Q: The target is the small ribosomal subunit protein bS18m from Agaricomycetidae, or possibly one domain of it: MSRMDHMIRTKPRQVAKTSRQARKTDIFYQLGIDPLSMATNASVLSEYVTEMGLIKPRLITNLTVKSQRKIGKAIRRARMMGVLPIFHKLWA

The starting binder is a 116-residue nanobody: EVQLVESGGGQVETGGSLRLSCQASGSILRLTLVAWFRQRPGKEREFVATIPIMEGTLTYGSSVKGRFTISRDNAKSTVYLQMNSLKPEDTAVYYCYAFRNLRRSWGQGTQVTVSS

Where do they meet?

A: On a largely helical surface. None of these binders has been made or tested, so structures and outcomes alike are predictions. Numbering runs sequentially along each chain, without an antibody scheme.

The binder's framework residues Phe37 and Phe47 cover target Leu31. Its CDR2 loop reaches target Asn41 and Ser43, while CDR3 spans target Lys24, Thr25, Ile27, Gln30, Tyr48 and Ile60. Both CDR1 and CDR3 hydrogen-bond to target Glu47.

Q: Compare each candidate with the incumbent, the best binder so far. Does the change Thr50Pro help, hurt, or come out neutral?

A: Neutral, by prediction. Thr50 in CDR2 only grazes target Ile33, and proline makes no lasting contact, so there seems little to lose. The starting design remains the incumbent.

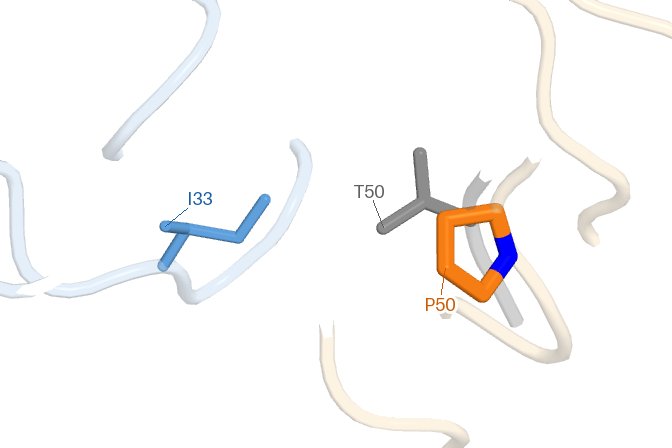
Thr50Pro beside target Ile33, with the old side chain gray, the new one orange and target residues blue. The close-ups each come from a single predicted structure, whose polar contacts are dashed; the text follows the consensus of the predictions, so the two can differ.

Q: With Leu33Trp, does the binder become less sticky toward the target?

A: Yes, it is predicted to be less sticky. Leucine at this CDR1 position brushes target Ile27, Leu31 and Val44, whereas tryptophan presses against Leu31, Ile33, Met38 and Val44. CDR3 gains some packing too, but binder Tyr97 loses its hydrogen bond to target Gln30, and binder Phe99 leaves target Glu47. The bulky ring may unsettle its neighbours.

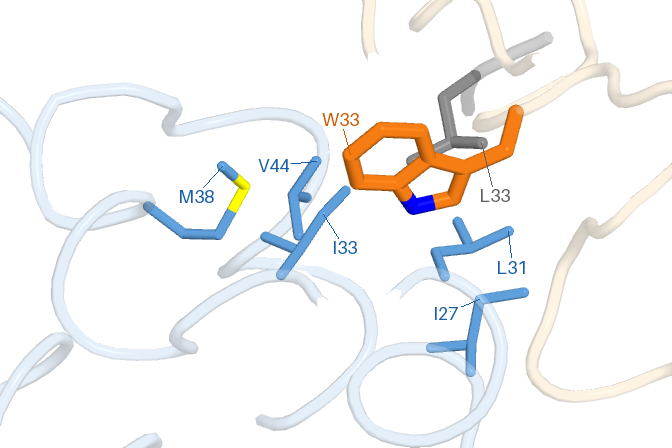
Leu33Trp among target Ile27, Leu31, Ile33, Met38 and Val44.

Q: True or false: Pro52Gly would boost affinity.

A: False; predicted affinity stays level. The CDR2 proline's faint contact with target Asn41 disappears. Nearby, binder Glu55 trades its backbone hydrogen bond to Asn41 for packing there and bonds to target Ser43 and the Ala42 backbone, apparently an even exchange.

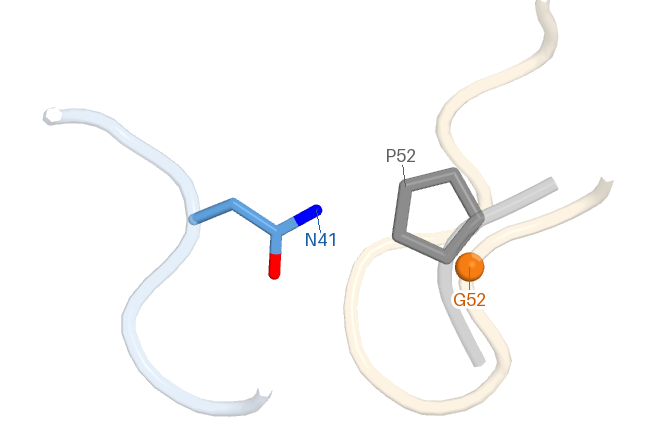
Pro52Gly beside target Asn41.

Q: Give a verdict on Thr32Ile: tighter, looser, or the same binding?

A: Looser, as modelled. Thr32 in CDR1 rests against target Val44 and Glu47 and hydrogen-bonds to the latter. Isoleucine is larger and has no hydroxyl, but this candidate cannot be placed reliably, so the cause is uncertain.

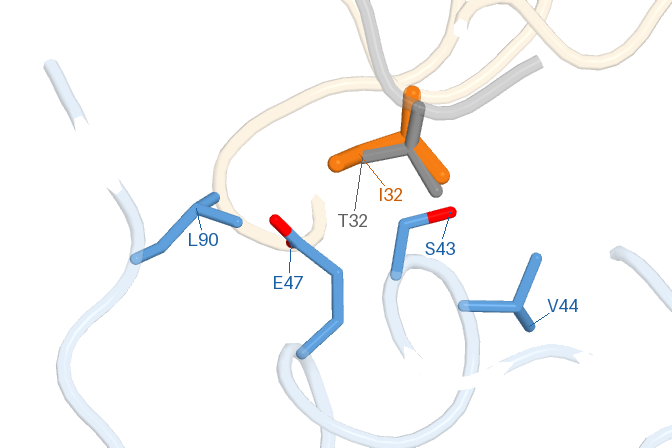
Thr32Ile with target Ser43, Val44, Glu47 and Leu90.

Q: Does Phe99Ile leave binding better or worse than the incumbent's?

A: Far worse, the prediction says. The CDR3 phenylalanine lies against target Ile27, Glu47 and Tyr48. No dependable arrangement emerges with isoleucine, whose shorter, branched side chain plausibly cannot cover what a flat ring does.

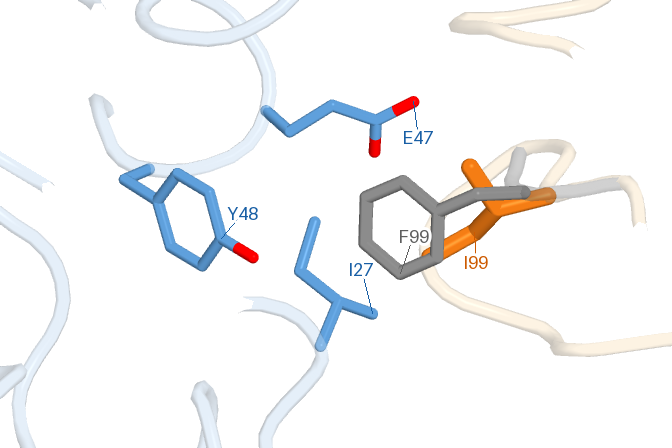
Phe99Ile laid onto the earlier design's pose, with target Ile27, Glu47 and Tyr48.

Q: Sort Leu102Ile into a bin: stronger binder, weaker binder, or no change.

A: A weaker binder is expected. Leu102 in CDR3 nestles against target Glu47, Tyr48 and Ile60, and its backbone hydrogen-bonds to Glu47. Moving the branch closer to the backbone may spoil that fit, although the new pose is too uncertain to tell.

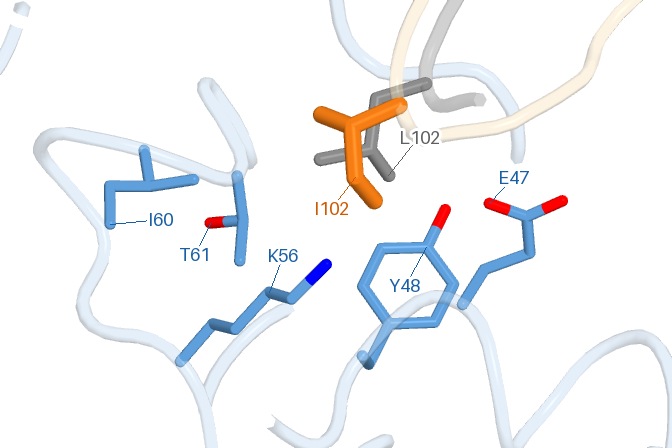
Leu102Ile with target Glu47, Tyr48, Lys56, Ile60 and Thr61.

Q: Rate Arg104Gln: helps, hurts, or neutral?

A: It helps predicted binding, and this candidate becomes the incumbent. The CDR3 arginine hydrogen-bonds to target Gln30 and the backbone of Lys24 and Thr25, and lies against Thr25 and Ile27. Glutamine keeps just the Lys24 bond and Thr25 packing, and binder Tyr97 also loses its Gln30 bond. The contacts don't explain the gain, though removing a positive charge near a basic target could contribute.

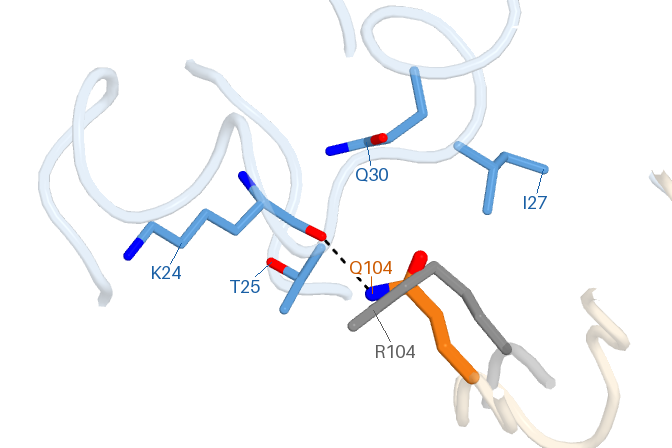
Arg104Gln with target Lys24, Thr25, Ile27 and Gln30.

Q: Do Thr50Gly and Gln104Phe together make the binder less sticky?

A: Yes, less sticky in the prediction. In the incumbent, Thr50 leans on target Leu31, a contact glycine gives up. Phenylalanine at 104 still meets target Thr25 but loses the hydrogen bond to the Lys24 backbone. Binder Tyr97 regains its bond to target Gln30, apparently without making up the difference. Either change could be responsible.

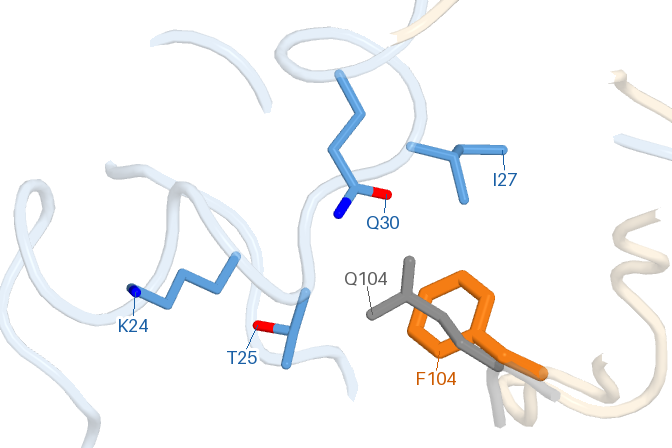
Gln104Phe with target Lys24, Thr25, Ile27 and Gln30.

Q: True or false: Phe99Trp would raise affinity.

A: False; computed affinity goes down. Tryptophan covers the same target residues, Ile27, Glu47 and Tyr48. Binder Leu33 gains packing on target Ile27, but binder Thr32 and Gln104 lose theirs on target Glu47 and Thr25, respectively. Taken with the isoleucine result, this suggests a space suited to phenylalanine's size and shape.

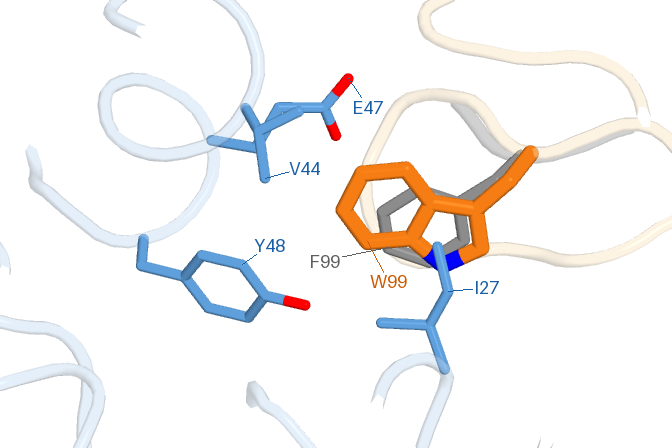
Phe99Trp with target Ile27, Val44, Glu47 and Tyr48.

Q: What is the verdict on Thr32Val: tighter, looser, or the same?

A: About the same predicted binding, so the incumbent stays. Valine preserves the packing against target Val44 and Glu47 without the hydrogen bond, while binder Gln104 stops packing against target Thr25. Since valine matches threonine's shape, isoleucine's trouble is probably its extra bulk more than the missing hydroxyl.

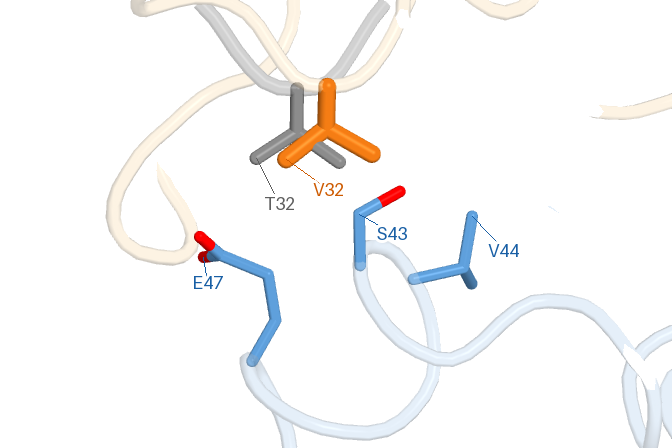
Thr32Val with target Ser43, Val44 and Glu47.

Q: Tell me whether Tyr97Gly binds better or worse than the incumbent.

A: Far worse, as computed. Tyr97 in CDR3 only skims target Ile27, yet with glycine more than that contact goes. Binder Phe37 comes off target Gln30, and binder Gln104 loses its hold on target Lys24 and Thr25. A side chain here may brace its neighbours, or glycine may leave the backbone too flexible.

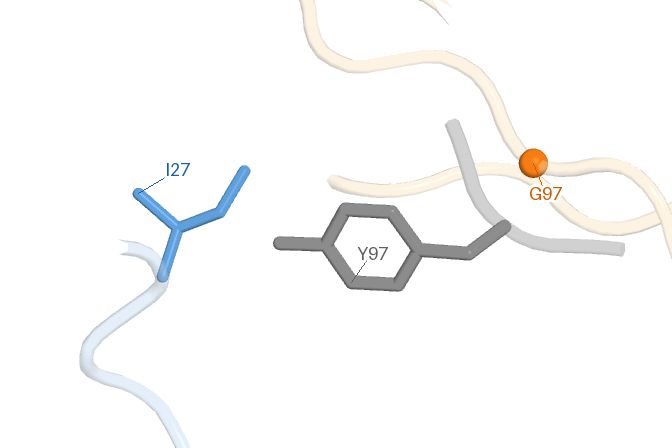
Tyr97Gly beside target Ile27.

Q: Which bin takes Tyr97Pro with Asn101Gln: stronger, weaker, or no change?

A: A far weaker binder is predicted. The incumbent's Tyr97 lightly touches target Ile27, and its Asn101, also in CDR3, bonds through its backbone to target Glu47. The candidate has no trustworthy pose. Proline could distort the strand leading into CDR3, but the two changes cannot be separated.

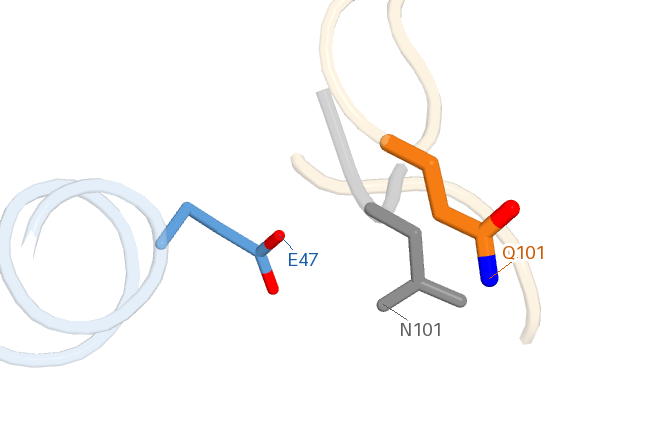
Asn101Gln beside target Glu47.

Q: Rate Met54Arg with Tyr97Asn: helps, hurts, or neutral?

A: The pair helps, by prediction, and both changes join Gln104 in the new incumbent. Arginine in CDR2 rests on target Ser43 as methionine does, and asparagine keeps the light touch on target Ile27. The differences lie elsewhere. Binder Glu55 gains a hydrogen bond to the target's Ser43 backbone, and binder Gln104 exchanges its contacts for a bond to the target's Thr25 backbone and packing on Ile27. That resettling may explain the gain, but neither change can take sole credit.

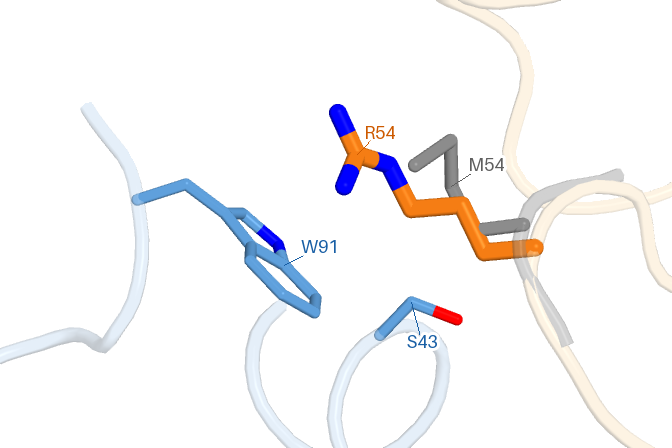
Met54Arg with target Ser43 and Trp91.

Q: Is the binder less sticky with Leu33Tyr and Thr50Ile?

A: Yes, it is expected to be far less sticky. Binder Leu33 and Thr50 both sit against target Leu31 in the incumbent. Enlarging both might overcrowd that spot, but there is no reliable structure to confirm it.

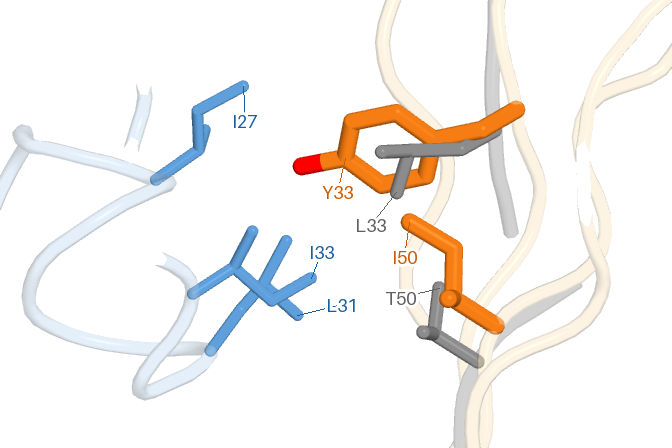
Leu33Tyr and Thr50Ile with target Ile27, Leu31 and Ile33.

Q: True or false: Gly56Lys would boost affinity.

A: False; predicted affinity falls. The backbone of Gly56 in CDR2 hydrogen-bonds to target Asn41. Lysine holds no stable contact, and neighbouring binder Glu55 loses its bonds to the target backbone at Ala42 and Ser43. Glycine probably permits a loop shape that lysine disfavors.

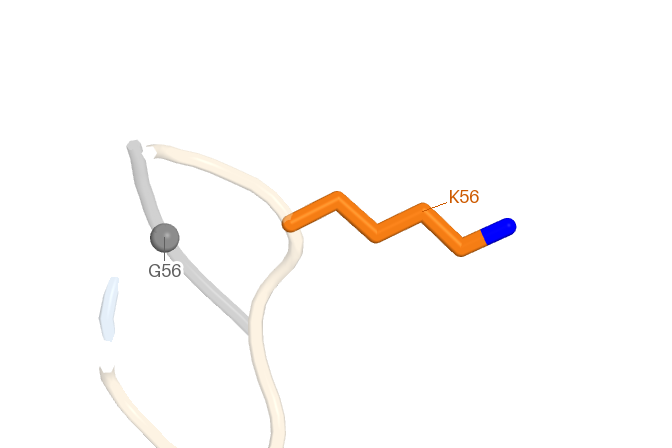
Gly56Lys with the old binder laid onto the new pose and no target residue close enough to draw.

Q: Give a verdict on Arg54Lys with Arg100Tyr: tighter, looser, or the same?

A: Much the same, as modelled, so neither change is kept. Lysine, also long and positively charged, takes over the packing on target Ser43. At position 100 in CDR3, arginine and tyrosine alike scarcely reach target Glu47.

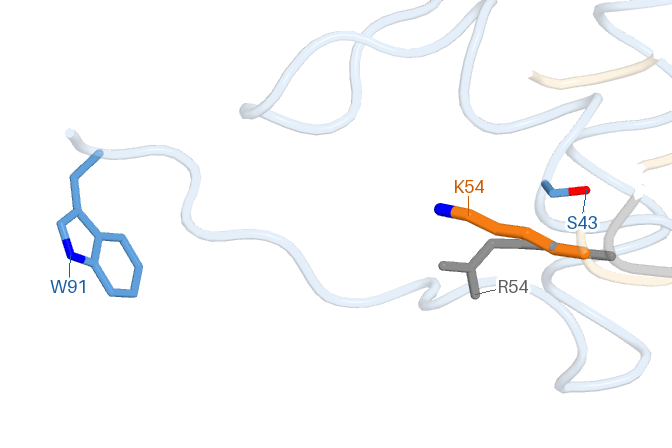
Arg54Lys with target Ser43 and Trp91.

Q: Do Leu33Val and Asn101Val leave binding better or worse than the incumbent's?

A: Far worse, by prediction. Binder Leu33 contacts target Leu31, and the binder's Asn101 backbone bonds to target Glu47. Valine might fall short at the first position or strain the loop at the second, but the candidate's placement is unresolved and neither change is isolated.

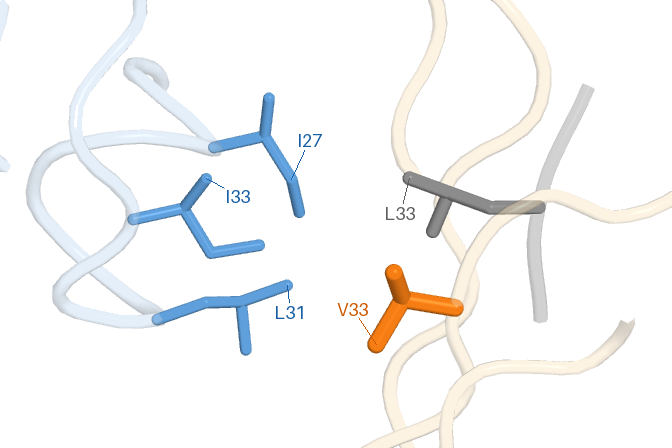
Leu33Val with target Ile27, Leu31 and Ile33.

Q: Sort Pro52Phe: stronger binder, weaker binder, or no change?

A: A stronger binder is predicted, and it becomes the incumbent. Proline here has no persistent contact with the target, whereas phenylalanine reaches from CDR2 onto target Ile33, Met38 and Val44. Burying that hydrophobic patch likely supplies the gain. Tryptophan at binder position 33 reaches the same residues, but phenylalanine at 52 does so without costing contacts elsewhere.

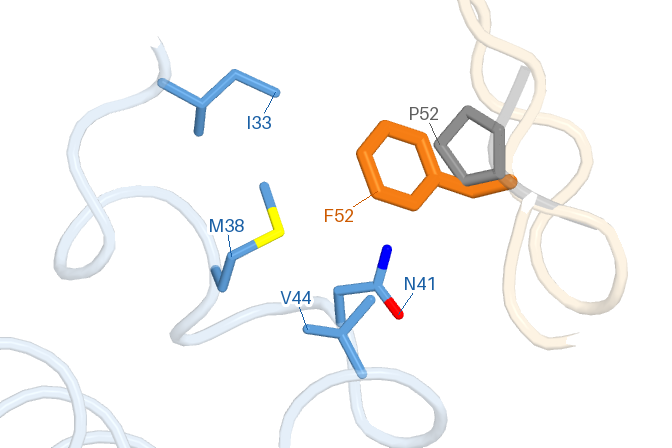
Pro52Phe with target Ile33, Met38, Asn41 and Val44.

Q: Which design is best overall?

A: The one carrying Pro52Phe, Met54Arg, Tyr97Asn and Arg104Gln. It is predicted to bind far better than the start, with a confidently modelled interface. Its sequence is: EVQLVESGGGQVETGGSLRLSCQASGSILRLTLVAWFRQRPGKEREFVATIFIREGTLTYGSSVKGRFTISRDNAKSTVYLQMNSLKPEDTAVYYCNAFRNLRQSWGQGTQVTVSS

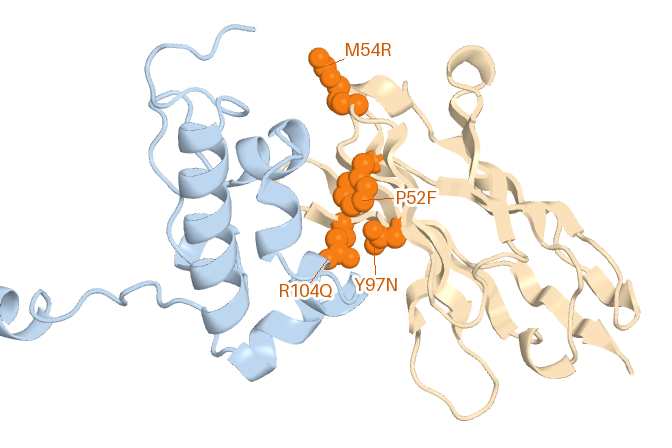
The whole final complex, with the target pale blue, the binder pale orange and side chains that differ from the start as orange spheres.

Q: What does this target want from a binder?

A: The predictions favor well-fitted hydrophobic cover. Binder Phe52 takes the target patch of Ile33, Met38 and Val44, and binder Phe37, Phe47 and Thr50 surround target Leu31. Binder Leu33 and Phe99 meet target Ile27, while binder Leu102 covers target Tyr48 and Ile60. Binder position 32 suits a small branched residue, threonine or valine.

They also favor polar anchors around that packing. The binder's backbone at 101 and 102 bonds to target Glu47. Binder Glu55, with glycine next to it, engages target Asn41 through Ser43, and a neutral glutamine at binder 104 bonds to target Thr25 and Gln30. Arginine at binder 54 and asparagine at 97 are favored as a pair, and lysine appears acceptable at 54.

In the binder, the predictions argue against extra bulk at 32 or 33, isoleucine or tryptophan at 99, isoleucine at 102, glycine at 97 and lysine at 56. They favor added packing where it leaves the existing contacts intact.